# Substitutions in a minibinder against ribosomal protein uL29

The target was large ribosomal subunit protein uL29, from the Terrabacteria group.

Target sequence: MVILLEIKELRKLSTEDLVKKIKTTKEELFAKRMQHANGTLEKPVELKVLRRDVAKMKTILKEREIDGGNK

Starting binder sequence: DEEEGGELTPADLAARALFYEIIRKGKNASPAEIQEFFDMAVEVGSFALLKEMLATVREVLEEKGYENLKYVKIILESNVEAFED

Folding the sequences together gives this model.
């Protein structure tokens, strides 16, 4: 079962935790894409949720680069 | 859906509408509107639309340099990257 991640909750994670979570989420996305290609993925909506979660976390990381870099 | 259709979904159209409203307001676009765009952009299923909006905001930033629109750019970059993964 794929968990929908809210932006507000993701903002609470440290930058290191976000990097790790992006990595594991992308690995899960790859696995689900393989299941979909093989016809064994029961819920294709899971692909959308995982992609959205990756996009959310990447956005927060880039936001921190803007806010945390040389001004 | 995301890869097969060429048609924009209601979510795609809503995101595009808010995007161009933010572009039109420029420096007057509020943080709340940009956060709303963050929420809407993650629902966009059209890779072509995301790339179109990204190109547009990049051009606007080059010309005008509105600091608030840097956040719109990173929202779009992240969504484009998530499609490419």
């Amino acid at each position: 079962m794929v968990i929908l991640l809210e932006i507000k909750e993701l903002r609470k994670l440290s930058t290191e935790d976000l990097v790790k979570k992006i990595k594991t989420t992308k690995e899960e996305l790859f696995a689900k894409r393989m299941q979909h290609a093989n016809g064994t993925l029961e819920k294709p909506v899971e692909l959308k949720v995982l992609r959205r979660d990756v996009a959310k976390m990447k956005t927060i990381l880039k936001e921190r680069e803007i806010d945390g870099g040389n001004k | 859906d995301e890869e097969e259709g060429g048609e924009l979904t209601p979510a795609d159209l809503a995101a595009r509408a808010l995007f161009y409203e933010i572009i039109r307001k420029g420096k007057n676009a509020s943080p709340a509107e940009i956060q709303e765009f963050f929420d809407m952009a993650v629902e966009v299923g059209s890779f072509a639309l995301l790339k179109e909006m990204l190109a547009t905001v990049r051009e606007v930033l080059e010309e005008k340099g509105y600091e608030n629109l840097k956040y719109v750019k990173i929202i779009l970059e992240s969504n484009v990257e998530a499609f490419e993964d």

All structures and binding effects described here were computed, not measured.

## Trial 1: E to D at position 77

Changing E to D at position 77 sharply decreased predicted affinity. The binder's E77, in helix 4, had only grazed the target's K62, yet the variant could not be placed reliably on the target. Aspartate is shorter and less favorable in helices, which may have mattered, but so faint a contact did not explain the loss. The starting sequence remained the working design.

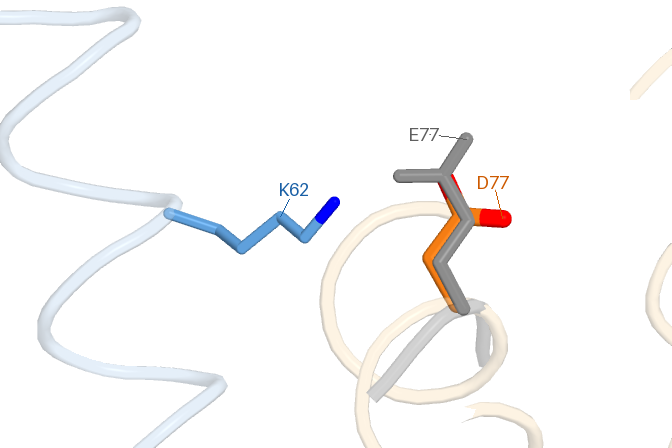
E to D at position 77 beside the target's K62, with the old side chain gray, the new one orange and target residues blue. Throughout, dashed lines are the polar contacts of just the one model drawn; the discussion ignores those that don't recur across predictions.

## Trial 2: Q to E at position 35 and I to A at position 74

Together, Q to E at position 35 and I to A at position 74 outperformed the working design in silico. In binder helix 2, Q35's hydrogen bond to the target's R11 became a salt bridge, although E35 also lay near the target's like-charged E63. In helix 4, I74 had rested against the target's K62, E63 and I66, whereas A74 reached only K62, against which the binder's E77 now settled too.

The new charge pair may have helped, but neither substitution was tested alone. Both were carried forward.

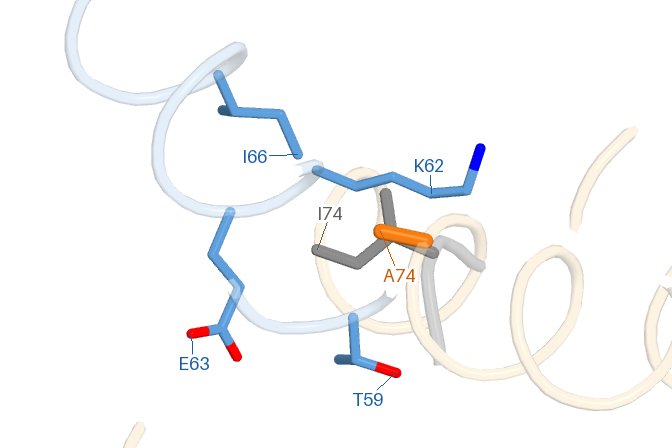
I to A at position 74, with the target's T59, K62, E63 and I66.

## Trial 3: V to I at position 80

The substitution of V to I at position 80 was predicted to be neutral. Neither side chain at this helix 4 position made lasting contact with the target, so the extra carbon probably had nothing to engage. The working design kept V80.

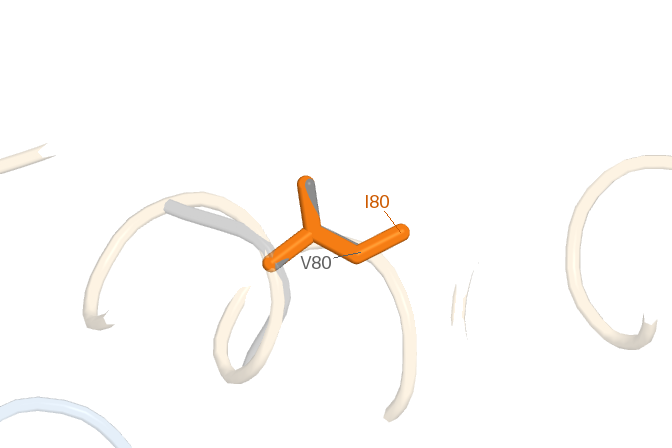
V to I at position 80, with no target residue near enough to show.

## Trial 4: G to D at position 45

With G to D at position 45, computed binding went up. The glycine, in a binder loop, had no stable partner, while the aspartate formed salt bridges with the target's K48, R51 and R52. A carboxylate complements such a cluster of positive side chains, which likely accounted for the gain. D45 joined the working design.

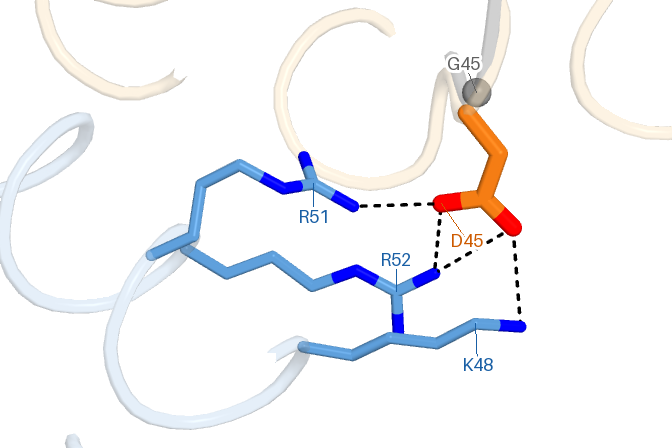
G to D at position 45, with the target's K48, R51 and R52.

## Trial 5: E to P at position 35 and D to M at position 45

Combining E to P at position 35 with D to M at position 45 was predicted to be strongly deleterious. The salt bridges to the target's R11, K48, R51 and R52 disappeared. The binder also shifted, and its F38 came away from the target's I7, K56 and T59.

Both substitutions removed a negative charge, and proline can also distort a helix, so either could have been responsible. Neither was kept.

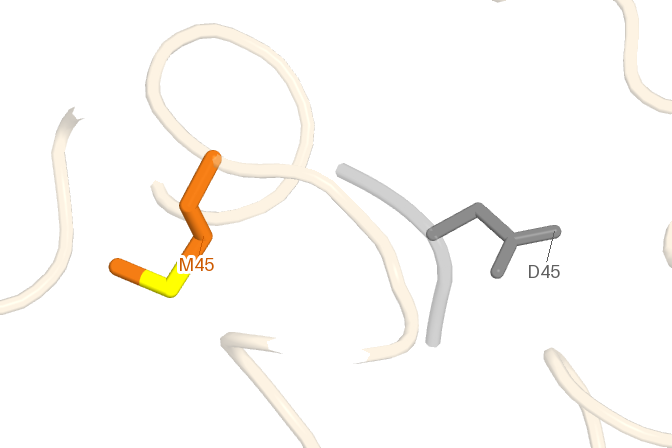
D to M at position 45, with the old binder overlaid on the new pose and no target residue close enough to draw.

## Trial 6: V to D at position 42 and E to D at position 77

The variant carrying V to D at position 42 and E to D at position 77 greatly underperformed in silico. V42, in binder helix 2, had lain against the target's K56 and made a backbone hydrogen bond to its R52, while the binder's E77 by now formed a salt bridge with the target's K62.

No dependable arrangement emerged for the variant, and it was dropped. Because D77 had already been damaging alone, the cost of D42 remained unknown.

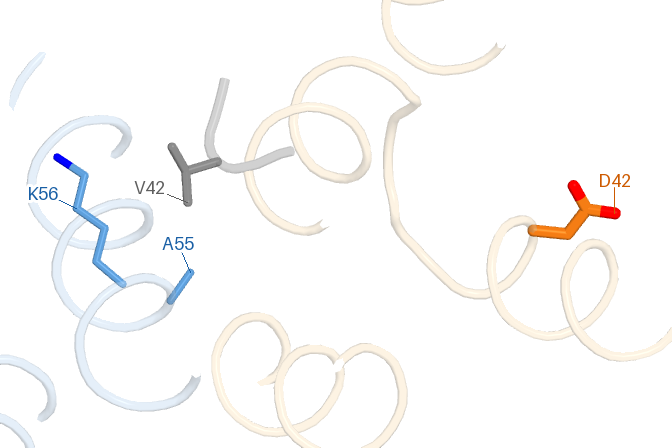
V to D at position 42, overlaid on the earlier design's pose, with the target's A55 and K56.

## Trial 7: N to E at position 79

Predicted affinity decreased with N to E at position 79. Both side chains touched the target's A55 from helix 4, but elsewhere the binder's E43 traded its salt bridge with the target's R52 for a backbone hydrogen bond. The added charge found no partner and may have unsettled an existing pair. N79 stayed.

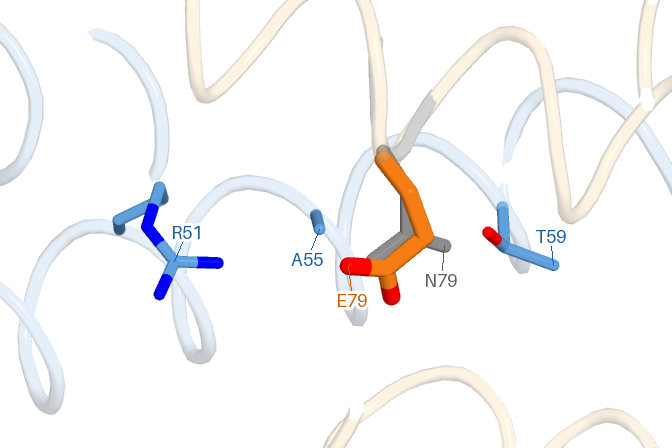
N to E at position 79, with the target's R51, A55 and T59.

## Trial 8: F to R at position 38

Computed binding went down steeply after F to R at position 38. From helix 2, the phenylalanine had nestled among the target's I7, K56, T59 and I60; with arginine, the binder's placement became uncertain. The isoleucines, the threonine methyl and the lysine's carbon chain offer a largely nonpolar surface, probably a poor setting for a charged group. F38 was retained.

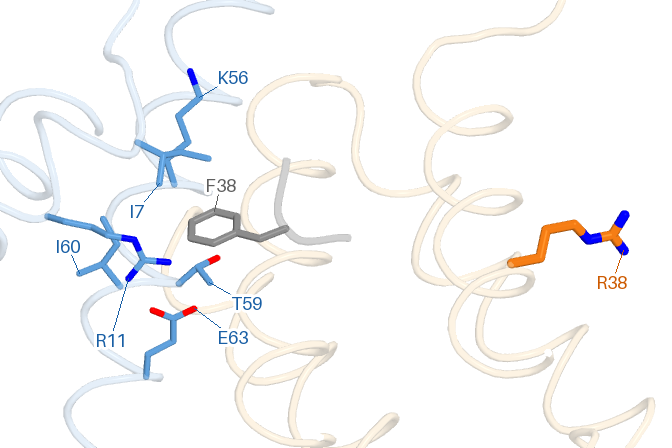
F to R at position 38, overlaid on the earlier design's pose, with the target's I7, K56, T59 and I60.

## Trial 9: S to A at position 78

Changing S to A at position 78 left predicted affinity about the same. The serine, in helix 4, had fitted against the target's A55, K58 and T59, hydrogen bonding to the side chain and backbone of T59. Alanine gave up those bonds but touched the target's K58, T59 and K62, and the binder's E43 gained packing against the target's R52. The hydrogen bonds therefore seemed dispensable, though the working design kept S78.

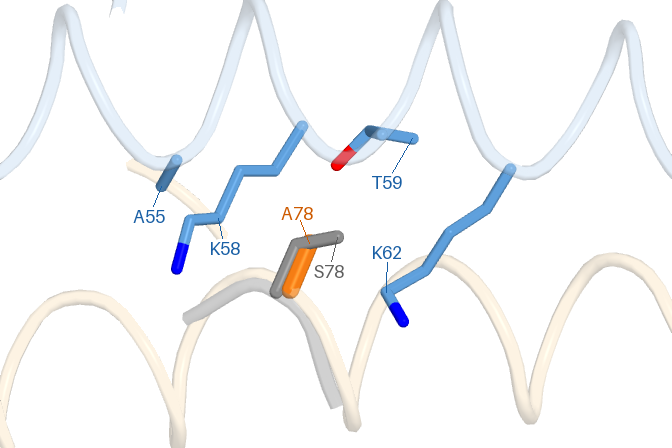
S to A at position 78, with the target's A55, K58, T59 and K62.

## Trial 10: D to S at position 1

The substitution of D to S at position 1 was predicted to be beneficial. In the starting design, this terminal loop residue had formed a salt bridge with the target's K48, but by now it had no persistent contact, and serine made none either. The contacts did not explain the gain. S1 was carried forward.

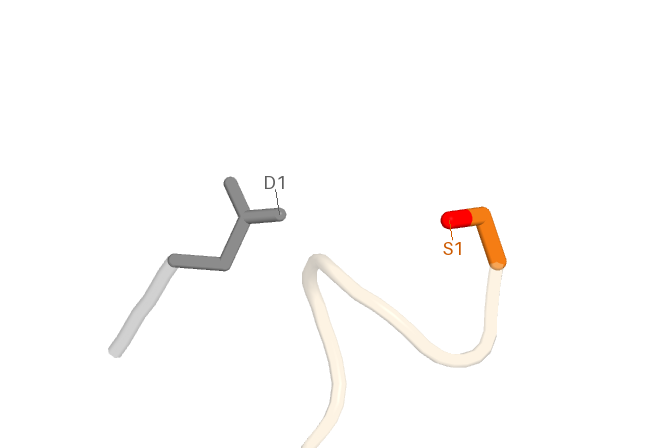
D to S at position 1, with the old binder overlaid on the new pose and no target residue near enough to show.

## Trial 11: S to E at position 78

A large decrease in predicted affinity followed S to E at position 78. Glutamate gained a salt bridge with the target's K62 but lacked serine's hydrogen bonds to its T59. Elsewhere, the binder's D45 lost its packing against the target's K48 and its salt bridge with R51, and the binder's N79 left the target's A55.

Since alanine had been tolerated without the hydrogen bonds, the likelier problem was a bulky, charged group in a tight space. The substitution was discarded.

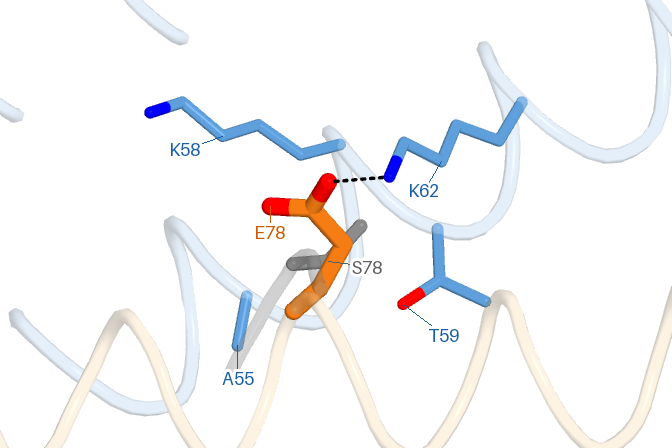
S to E at position 78, with the target's A55, K58, T59 and K62.

## Trial 12: E to D at position 43

Computed binding held roughly steady with E to D at position 43. Either acid formed a salt bridge from helix 2 to the target's R52, whose flexible side chain could presumably accommodate the shorter reach. E43 remained in place.

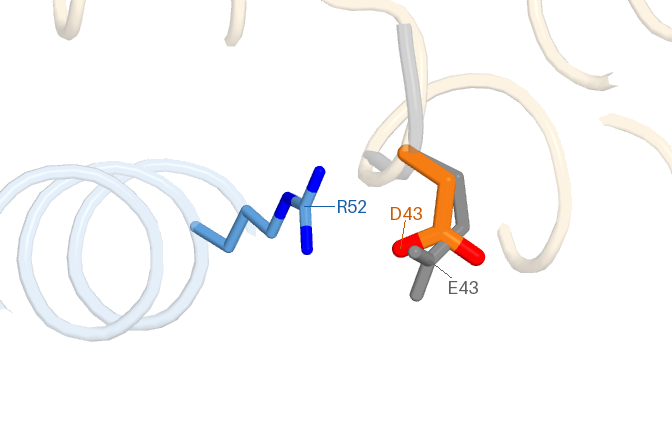
E to D at position 43, with the target's R52.

## Trial 13: A to D at position 82 and D to M at position 85

Pairing A to D at position 82 with D to M at position 85 sent computed binding far down. A82, in helix 4, had sat against the target's R51, V54 and A55, while the binder's terminal D85 formed salt bridges with the target's K26 and K58. Both had made backbone hydrogen bonds to the target's R33.

The variant yielded no trustworthy complex. Crowding a charge into alanine's niche and removing the terminal salt bridges were both plausible causes, and neither substitution was kept.

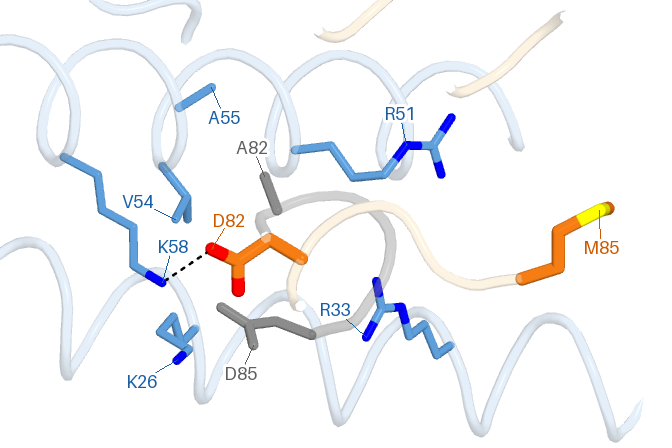
A to D at position 82 and D to M at position 85, with the target's K26, R33, R51, V54, A55 and K58.

## Trial 14: D to T at position 85

In silico, D to T at position 85 roughly matched the working design. Threonine lost the salt bridges to the target's K26 and K58, but leaned against its K26 and L29 and preserved the backbone hydrogen bond to its R33. The binder's E81 also gained packing against the target's K58. These contacts may have offset the missing charge. D85 was retained.

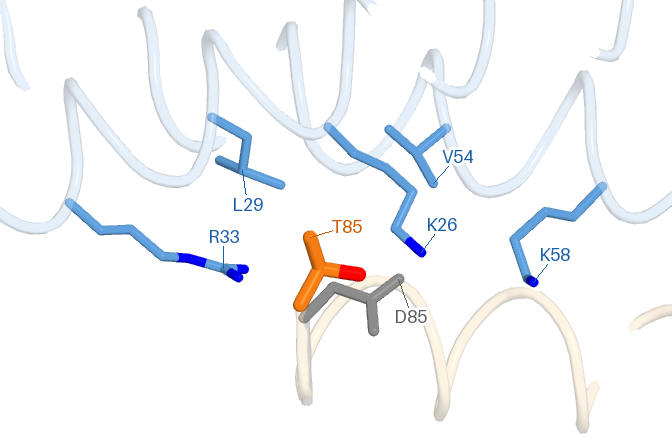
D to T at position 85, with the target's K26, L29, R33, V54 and K58.

## Trial 15: V to Q at position 42 and N to Y at position 79

Introduced together, V to Q at position 42 and N to Y at position 79 underperformed in silico by a wide margin. The binder's Q42 hydrogen bonded to the target's K56, where valine had packed, and its Y79 reached the target's R52 as well as A55. However, the binder's D45 lost its packing against the target's K48 and its salt bridge with R51, and the binder's A82 lost its backbone hydrogen bond to the target's R33.

Either larger side chain might have disturbed the fit. The working design was unchanged.

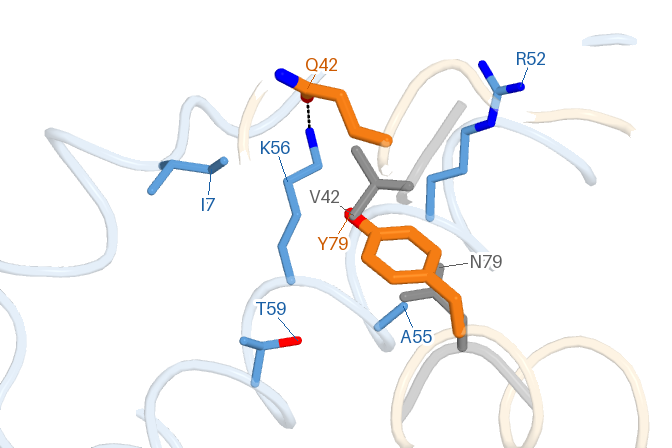
V to Q at position 42 and N to Y at position 79, with the target's I7, R52, A55, K56 and T59.

## Trial 16: F to R at position 38

Tried again with the binder's S1 present, F to R at position 38 was predicted to be highly deleterious. The ring had contacted the target's I7, R11, K56, T59 and I60, and the arginine variant once more could not be positioned with confidence. Lost nonpolar packing, perhaps with repulsion from the target's R11 and K56, was the likely cause. F38 stayed.

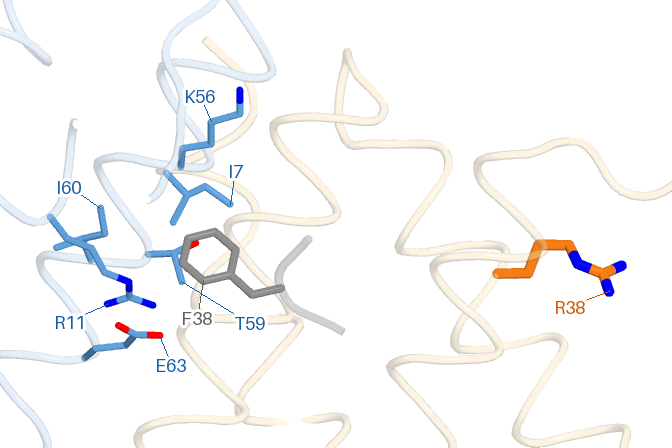
F to R at position 38, overlaid on the earlier design's pose, with the target's I7, R11, K56, T59, I60 and E63.

## The resulting design and what the target wants

The best design carried D to S at position 1, Q to E at position 35, G to D at position 45 and I to A at position 74. It far outperformed the start in silico, and its interface was predicted with confidence.

Final sequence: SEEEGGELTPADLAARALFYEIIRKGKNASPAEIEEFFDMAVEVDSFALLKEMLATVREVLEEKGYENLKYVKAILESNVEAFED

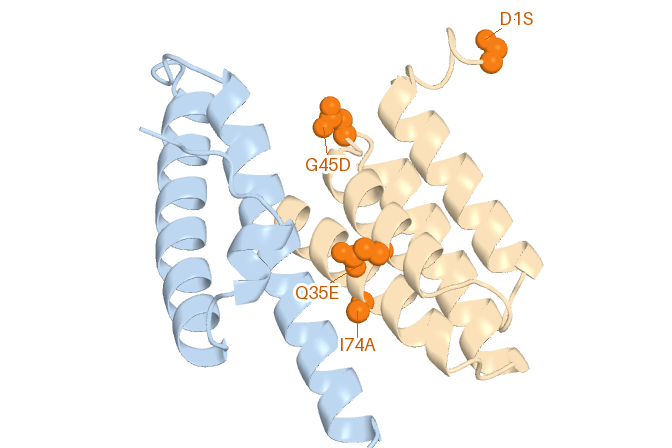
The final complex, with the target pale blue, the binder pale orange and side chains that differ from the start as orange spheres.

The predictions favored a close-fitting center bordered by acids that met the target's basic residues. On the binder, this meant a nonpolar ring at position 38 and an acid at position 45, facing the target's K48, R51 and R52. Binder glutamates at positions 35, 43, 77 and 81 supplied further salt bridges, and aspartate served equally at position 43. Position 78 suited a small residue, serine or alanine, while position 85 accepted aspartate or threonine. The binder's E35, V42, A74 and A82 belonged to the favored interface, but these positions were only ever changed alongside another.

The predictions argued against binders with arginine at position 38, aspartate at position 77 or glutamate at position 78 or 79, and against the paired changes P35 with M45, Q42 with Y79, and D82 with M85. Even on this positively charged surface, an added acid was predicted to help only where it reached a partner without disturbing the surrounding fit.